# A nanobody interface with rabbit CD86

The target was the Ig-like V-type domain of rabbit T-lymphocyte activation antigen CD86.

Target sequence: NKTADLPCQFTNSQSRSLSELVVFWQDQERLVLYELFLGREKPDNVDPKYIGRTSFDQESWNLQLHNVQIKDKGVYQCFVHHRGAKGLVPIYQMN

Starting nanobody, numbered sequentially rather than by an antibody scheme: QVQLVESGGGSVQAGGSLRLSCAASGKISSNIDFGWFRQAPGKEREGVAALYSGEGRTYYADSVKGRFTVSLDNAKNTVYLQMNSLKPEDTALYYCAATLNGLALRYWDYFADYWGQGTQVTVSA

Here is the predicted structure of the unmutated complex.
């Protein structure tokens, strides 16, 4: 039962509330693992293969992917958007 | 700056085919992604197909998979949507969109950089 950490290297320098942000993770096939839409989890966009497999830590901005399998190997990206602007796009690789 | 102009819409009976065109002009990066959206009356605009150019990959919504094909003519900077086996449910205003932001097609309605004006497709029973 393995869990991988997918950090989001976003610096909230303007101390913005999560209610002002859209945060989501994509895998290398552009399938969505998790989305936080203006402070609320939004599972509608999450790909079925990731439903029930993620946990988001708001303090660390770390997304955990649970029950990791070999097929989960690849590059993952976090996107952070504030109203009218595009946030940082970190790249993370998981084996 | 990129400008997108759609054409090729029209009326067709169910089972028929249409090919939509999206002529792109302006400063076009080789990594630009193209996509097609549609909006039926009273419904939200939905992503239909995407060409993720930097990756050489295509994406199709489940509702059109196997019936629609997206392609690009690099010499003409024109994106096509070949629509076969059309159904009345495909009736909608079809939009071409383009972006450099690397996002999945479902996020383009909110985040895509460029949009065309749309072309109407009507499929009668």
């Amino acid at each position: 039962n393995k869990t991988a950490d997918l950090p989001c290297q976003f610096t909230n320098s303007q101390s913005r509330s999560l209610s002002e942000l859209v945060v989501f993770w994509q895998d290398q096939e552009r399938l969505v693992l998790y989305e936080l839409f203006l402070g609320r989890e939004k599972p509608d966009n999450v790909d079925p293969k990731y439903i029930g497999r993620t946990s988001f830590d708001q303090e660390s901005w770390n997304l955990q992917l649970h029950n990791v399998q070999i097929k989960d190997k690849g590059v993952y990206q976090c996107f952070v958007h504030h109203r009218g602007a595009k946030g940082l796009v970190p790249i993370y690789q998981m084996n | 700056q990129v400008q997108l102009v759609e054409s090729g819409g029209g009326s067709v009976q169910a089972g028929g085919s249409l090919r939509l065109s999206c002529a792109a002009s302006g400063k076009i990066s080789s990594n630009i992604d193209f996509g097609w959206f549609r909006q039926a009356p009273g419904k939200e605009r939905e992503g239909v197909a995407a060409l993720y150019s930097g990756e050489g990959r295509t994406y199709y919504a489940d509702s059109v998979k196997g019936r629609f094909t997206v392609s690009l003519d690099n010499a003409k900077n024109t994106v096509y949507l070949q629509m076969n086996s059309l159904k009345p449910e495909d009736t909608a205003l079809y939009y071409c969109a383009a972006t450099l932001n690397g996002l999945a097609l479902r996020y383009w309605d909110y985040f895509a950089d460029y949009w065309g004006q749309g072309t109407q497709v009507t499929v009668s029973a």

All structures and binding outcomes here are computed predictions, with no experiment behind them.

## CDR2 and CDR3 near target R30 and F79

With the starting design as incumbent, the CDR2 mutation Y52I lowered predicted affinity. Y52 had packed against target R30, and the mutant could not be placed on the target with confidence. A flat aromatic ring probably suited arginine better than a short, branched side chain did.

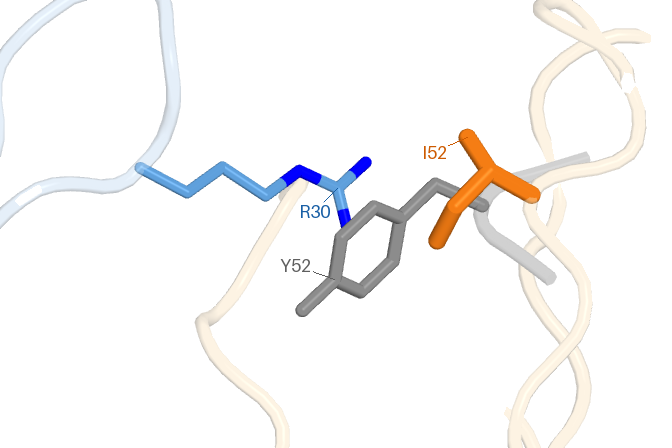
Y52I beside target R30, with the old side chain gray, the new one orange and target residues blue. Each close-up shows one of several predicted models, with close polar atoms joined by dashes; the discussion ignores those that don't recur across predictions.

For the CDR3 mutant N101D, predicted affinity decreased relative to the incumbent. N101 had only grazed target F79, and the mutant had no reliable pose. A charge may have been unwelcome near that hydrophobic ring, although so faint a contact explained little.

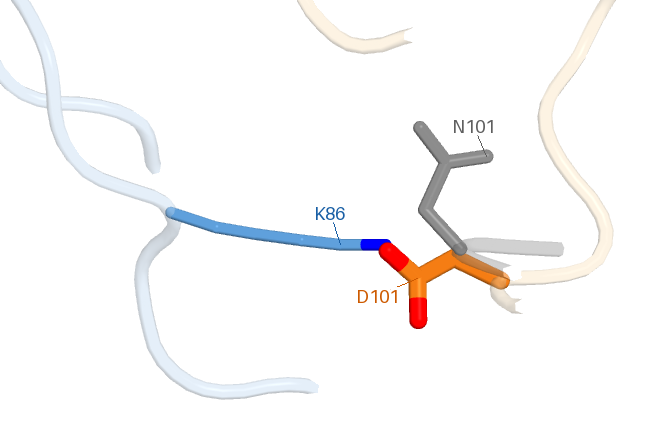
N101D overlaid on the earlier pose, with target K86.

D33L+Y52K+L103F was predicted to bind more loosely than the incumbent. In CDR1, D33 had formed a salt bridge with target R30, against which Y52 also packed. In CDR3, L103 had rested on target F24 and F79, with a backbone hydrogen bond to R30. No dependable pose emerged. Removing an acid and adding a lysine near arginine was plausibly unfavorable, but no single mutation could be blamed.

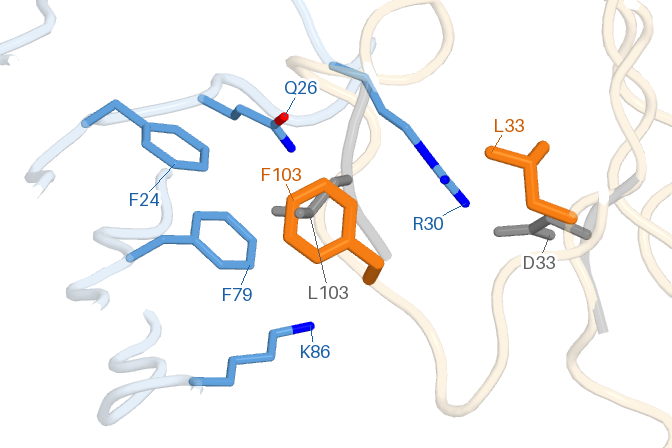
D33L and L103F overlaid on the earlier pose, with target F24, Q26, R30 and F79.

As for L103I, predicted binding improved, and this mutant became the incumbent. Isoleucine kept both the packing on target F24 and F79 and the backbone bond to R30. The unchanged partners did not explain the gain, though earlier branching of the side chain may have fitted the rings better.

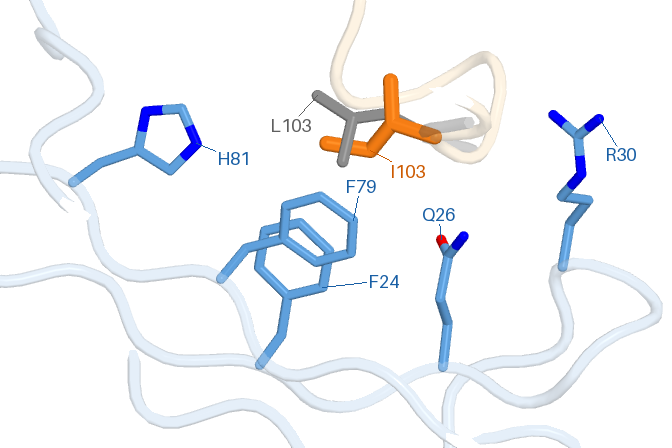
L103I with target F24, Q26, R30 and F79, the old binder overlaid on the new pose.

Introducing Y52A+E55D+I103G gave much looser predicted binding. Y52 and the salt-bridging E55 of CDR2 had both engaged target R30, while I103 had covered target F24 and F79. The mutant's placement was uncertain. Stripping away two packing side chains was a likely cause, although the effects were not separated.

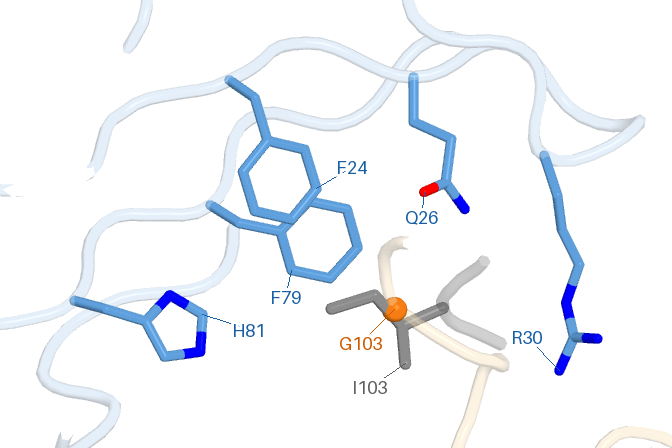
I103G with target F24, Q26, R30 and F79.

## CDR3 across the target's strands and N45 loop

With R57D+G102D+Y107H, the binder's modelled hold loosened. In CDR2, position 57 exchanged packing on target E29 for a salt bridge to R30. In CDR3, D102 also paired with and packed on R30, keeping its backbone bond to target Q26 but not the one to R30. H107 retained tyrosine's contact with target F24 and hydrogen bond to E35, but no longer packed on V32 or E35.

Elsewhere, I103 gained contact with target Q26, and Y110 with target V22. However, D33 and E55 lost their bridges to R30, and R106 lost its hydrogen bond to target N45. The new acids seemed to replace existing partners of R30 rather than add to them.

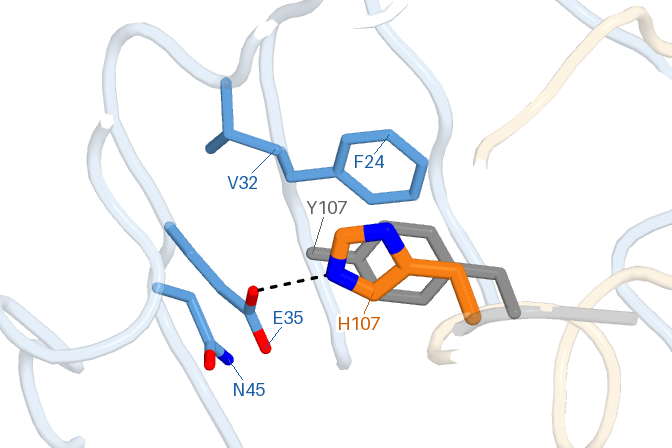
Y107H with target F24, V32, E35 and N45.

Against the incumbent, F111Y in CDR3 kept predicted affinity near baseline and was not retained. The ring stayed on target H81 but traded F24 for L88, and E55 lost its bridge to target R30. The added hydroxyl appeared tolerable but brought no hydrogen bond.

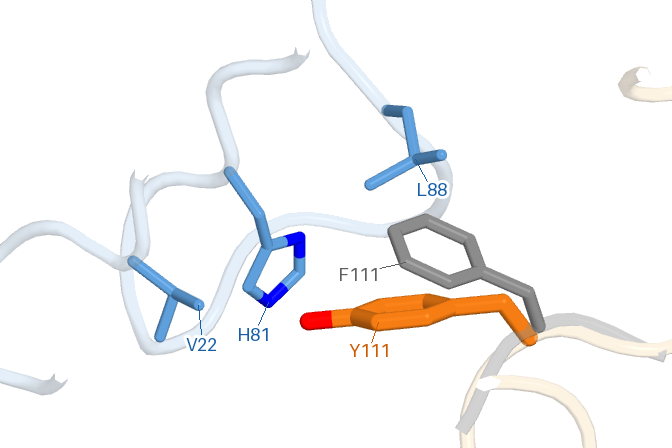
F111Y with target V22, H81 and L88, the old binder overlaid on the new pose.

For the CDR3 mutant R106Q, predicted affinity increased, making it the incumbent, with I103 carried along. Arginine had packed on and hydrogen-bonded to target N45. Glutamine kept only the packing, while neighboring Y107 gained a hydrogen bond to N45. The shorter, neutral side chain may have let tyrosine settle against this loop.

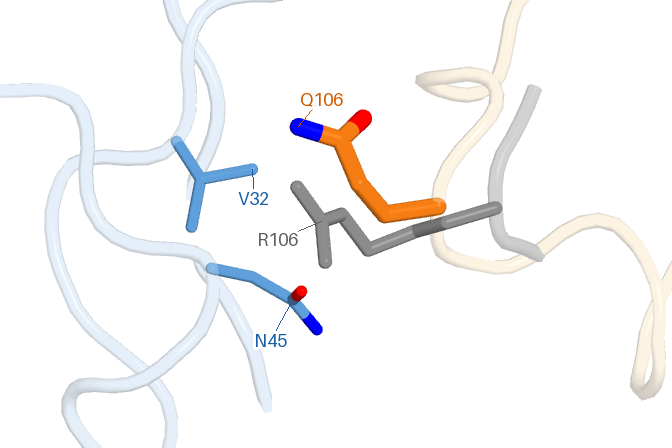
R106Q with target V32 and N45.

L100R in CDR3 was predicted to be about indistinguishable from the incumbent, which stayed. Neither side chain touched the target consistently, which probably explained the tolerance. The bridge from E55 to target R30 again disappeared without evident cost.

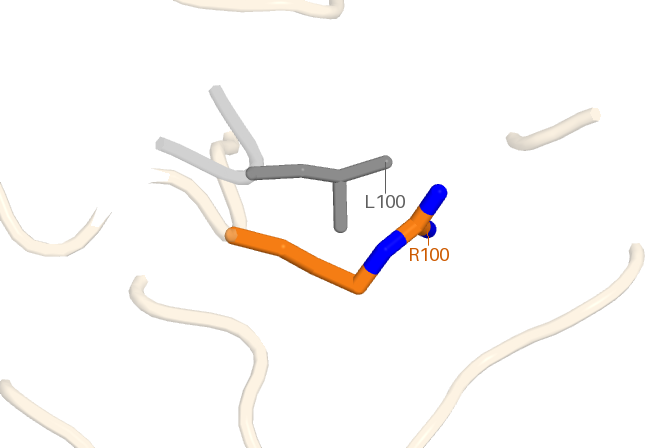
L100R, with no target residue close enough to draw.

In the case of Y107W, predicted binding suffered greatly. Tyrosine had packed on target F24, V32, E35 and N45, hydrogen-bonding to E35 and N45. Tryptophan kept the packing on F24 and E35 and reached V22, but lost V32, N45 and the hydrogen bonds. Extra aromatic surface apparently could not replace a well-placed hydroxyl.

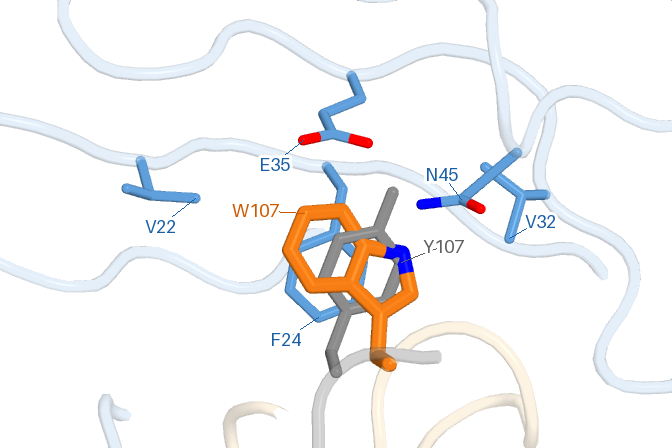
Y107W with target V22, F24, V32, E35 and N45.

Introducing I103F led to far looser predicted binding. Phenylalanine still lay on target F24 and F79, but the adjacent CDR3 residue A104 lost its packing on target R30. The larger, rigid ring may have displaced the loop from a site better suited to a compact aliphatic group.

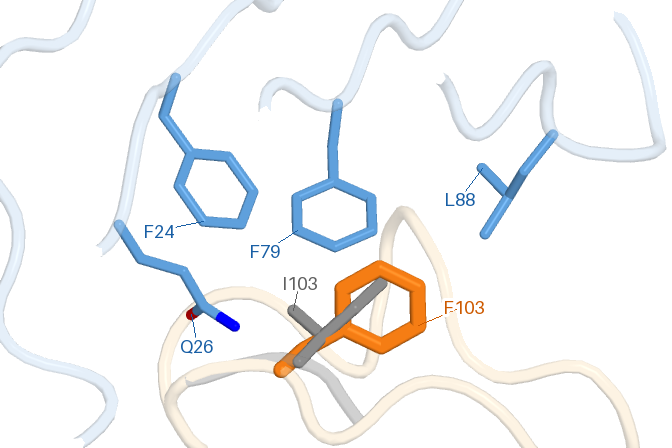
I103F with target F24, Q26, F79 and L88.

With A104L, the modelled hold on the target loosened sharply. The backbone hydrogen bond to target Q26 survived, but alanine's packing on R30 did not. A larger side chain thus made less contact, suggesting little room at this position.

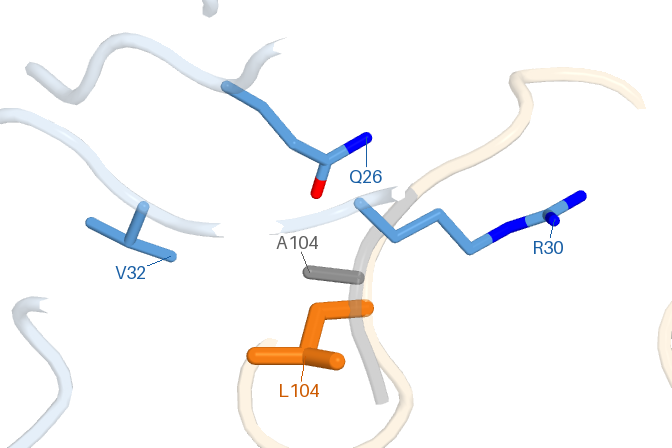
A104L with target Q26, R30 and V32.

Relative to the incumbent, I103L+Y107F+A112L greatly lowered predicted affinity, and no trustworthy pose was found. It undid the favored isoleucine over target F24 and F79, removed the hydroxyl that could bond to target E35 and N45, and enlarged a CDR3 alanine that had only brushed target K86. Each could have contributed.

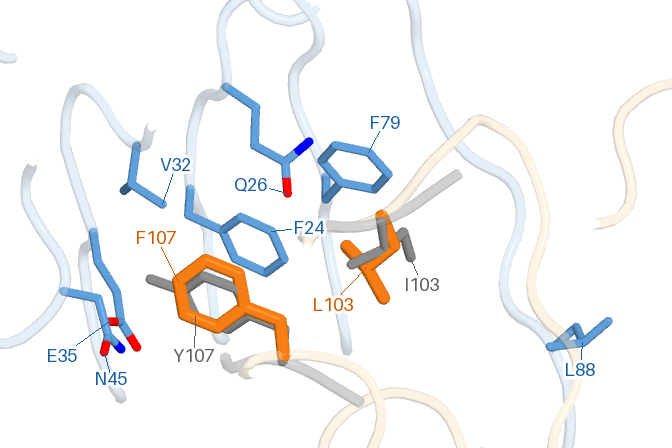
I103L and Y107F with target F24, V32, E35, N45 and F79.

## The binder's loops around target R30

For mutant D33S, predicted affinity decreased. Aspartate had formed a salt bridge with target R30, whereas the short, uncharged serine made no lasting target contact. In this setting, the negative charge seemed useful.

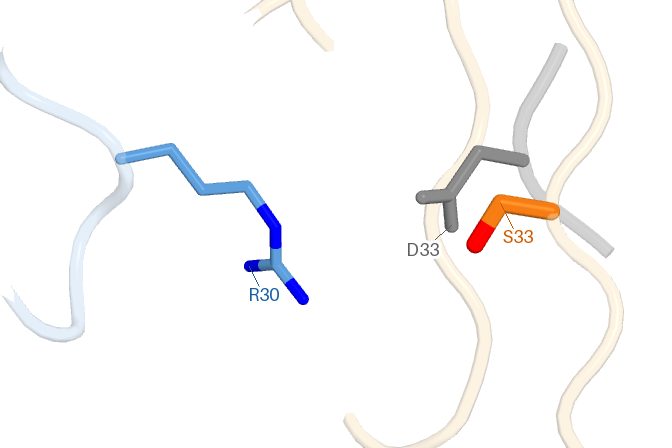
D33S with target R30.

G102D alone was predicted to bind about as tightly as the incumbent and was not kept. Aspartate preserved the backbone bond to target Q26, while exchanging glycine's backbone bond to R30 for packing and a salt bridge. With D33 and E55 already serving that arginine, another acid may have had little to add.

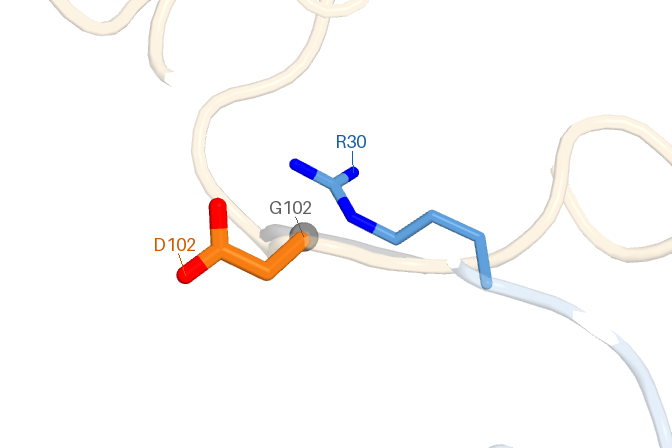
G102D with target R30.

Turning to E55D+R57K+N101L, predicted binding improved, and the mutant became the incumbent. D55 maintained the salt bridge to target R30 with a shorter side chain. K57 gave up arginine's packing on target E29 and only skimmed R30. L101 lightly touched target V89 as well as F79, a nonpolar pair that might suit leucine better than aspartate. D33 lost its bridge to R30, so that interaction was not indispensable. The contacts did not clearly explain the gain, and no mutation could be credited alone.

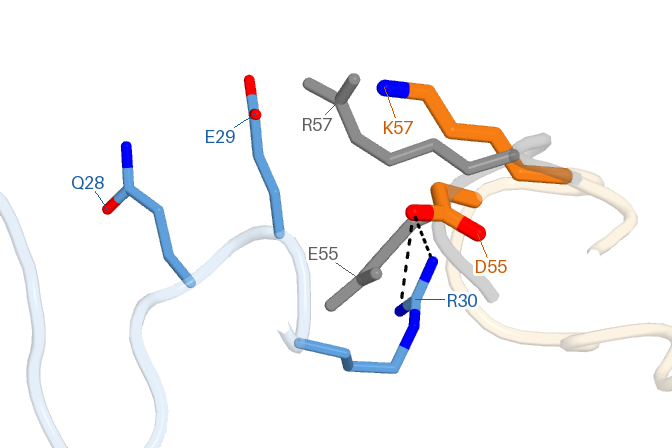
E55D and R57K with target Q28, E29 and R30.

## What CD86 wants from a binder

The best design carried E55D+R57K+N101L+L103I+R106Q. It was predicted to bind far better than the starting nanobody, with moderate confidence in the modelled interface.

Final sequence: QVQLVESGGGSVQAGGSLRLSCAASGKISSNIDFGWFRQAPGKEREGVAALYSGDGKTYYADSVKGRFTVSLDNAKNTVYLQMNSLKPEDTALYYCAATLLGIALQYWDYFADYWGQGTQVTVSA

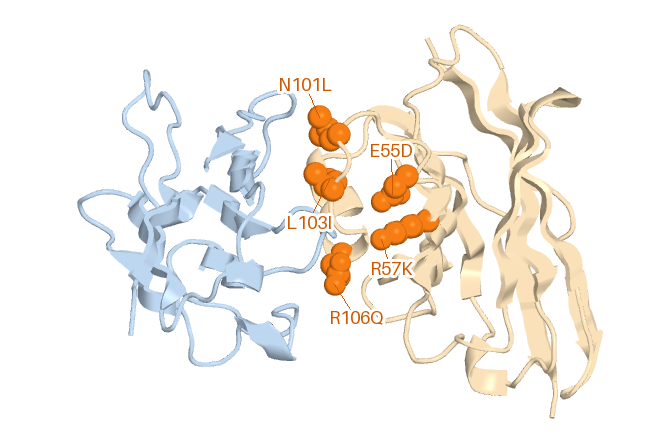
The final complex, with the target pale blue, the binder pale orange and side chains changed from the start as orange spheres.

The predictions favored an interface carried mainly by CDR3. Isoleucine was preferred at binder position 103, over target F24 and F79, and tyrosine at 107, where it packed on target F24 and V32 and hydrogen-bonded to E35 and N45. Neutral glutamine at 106 suited target N45 better than arginine did. The backbones of G102 and A104 engaged target Q26, with small alanine preferred at 104. Aromatic Y110 lay on target V22 and H81, and F111 on target F24, F79, V80 and H81.

At target R30, the predictions favored the ring of Y52 and an acidic partner, ultimately D55. D33 was better kept than changed to serine, but further acids brought no evident gain. The changes to avoid were extra bulk at binder positions 103, 104 and 107, aspartate at 101, and loss of the tyrosines at 52 and 107.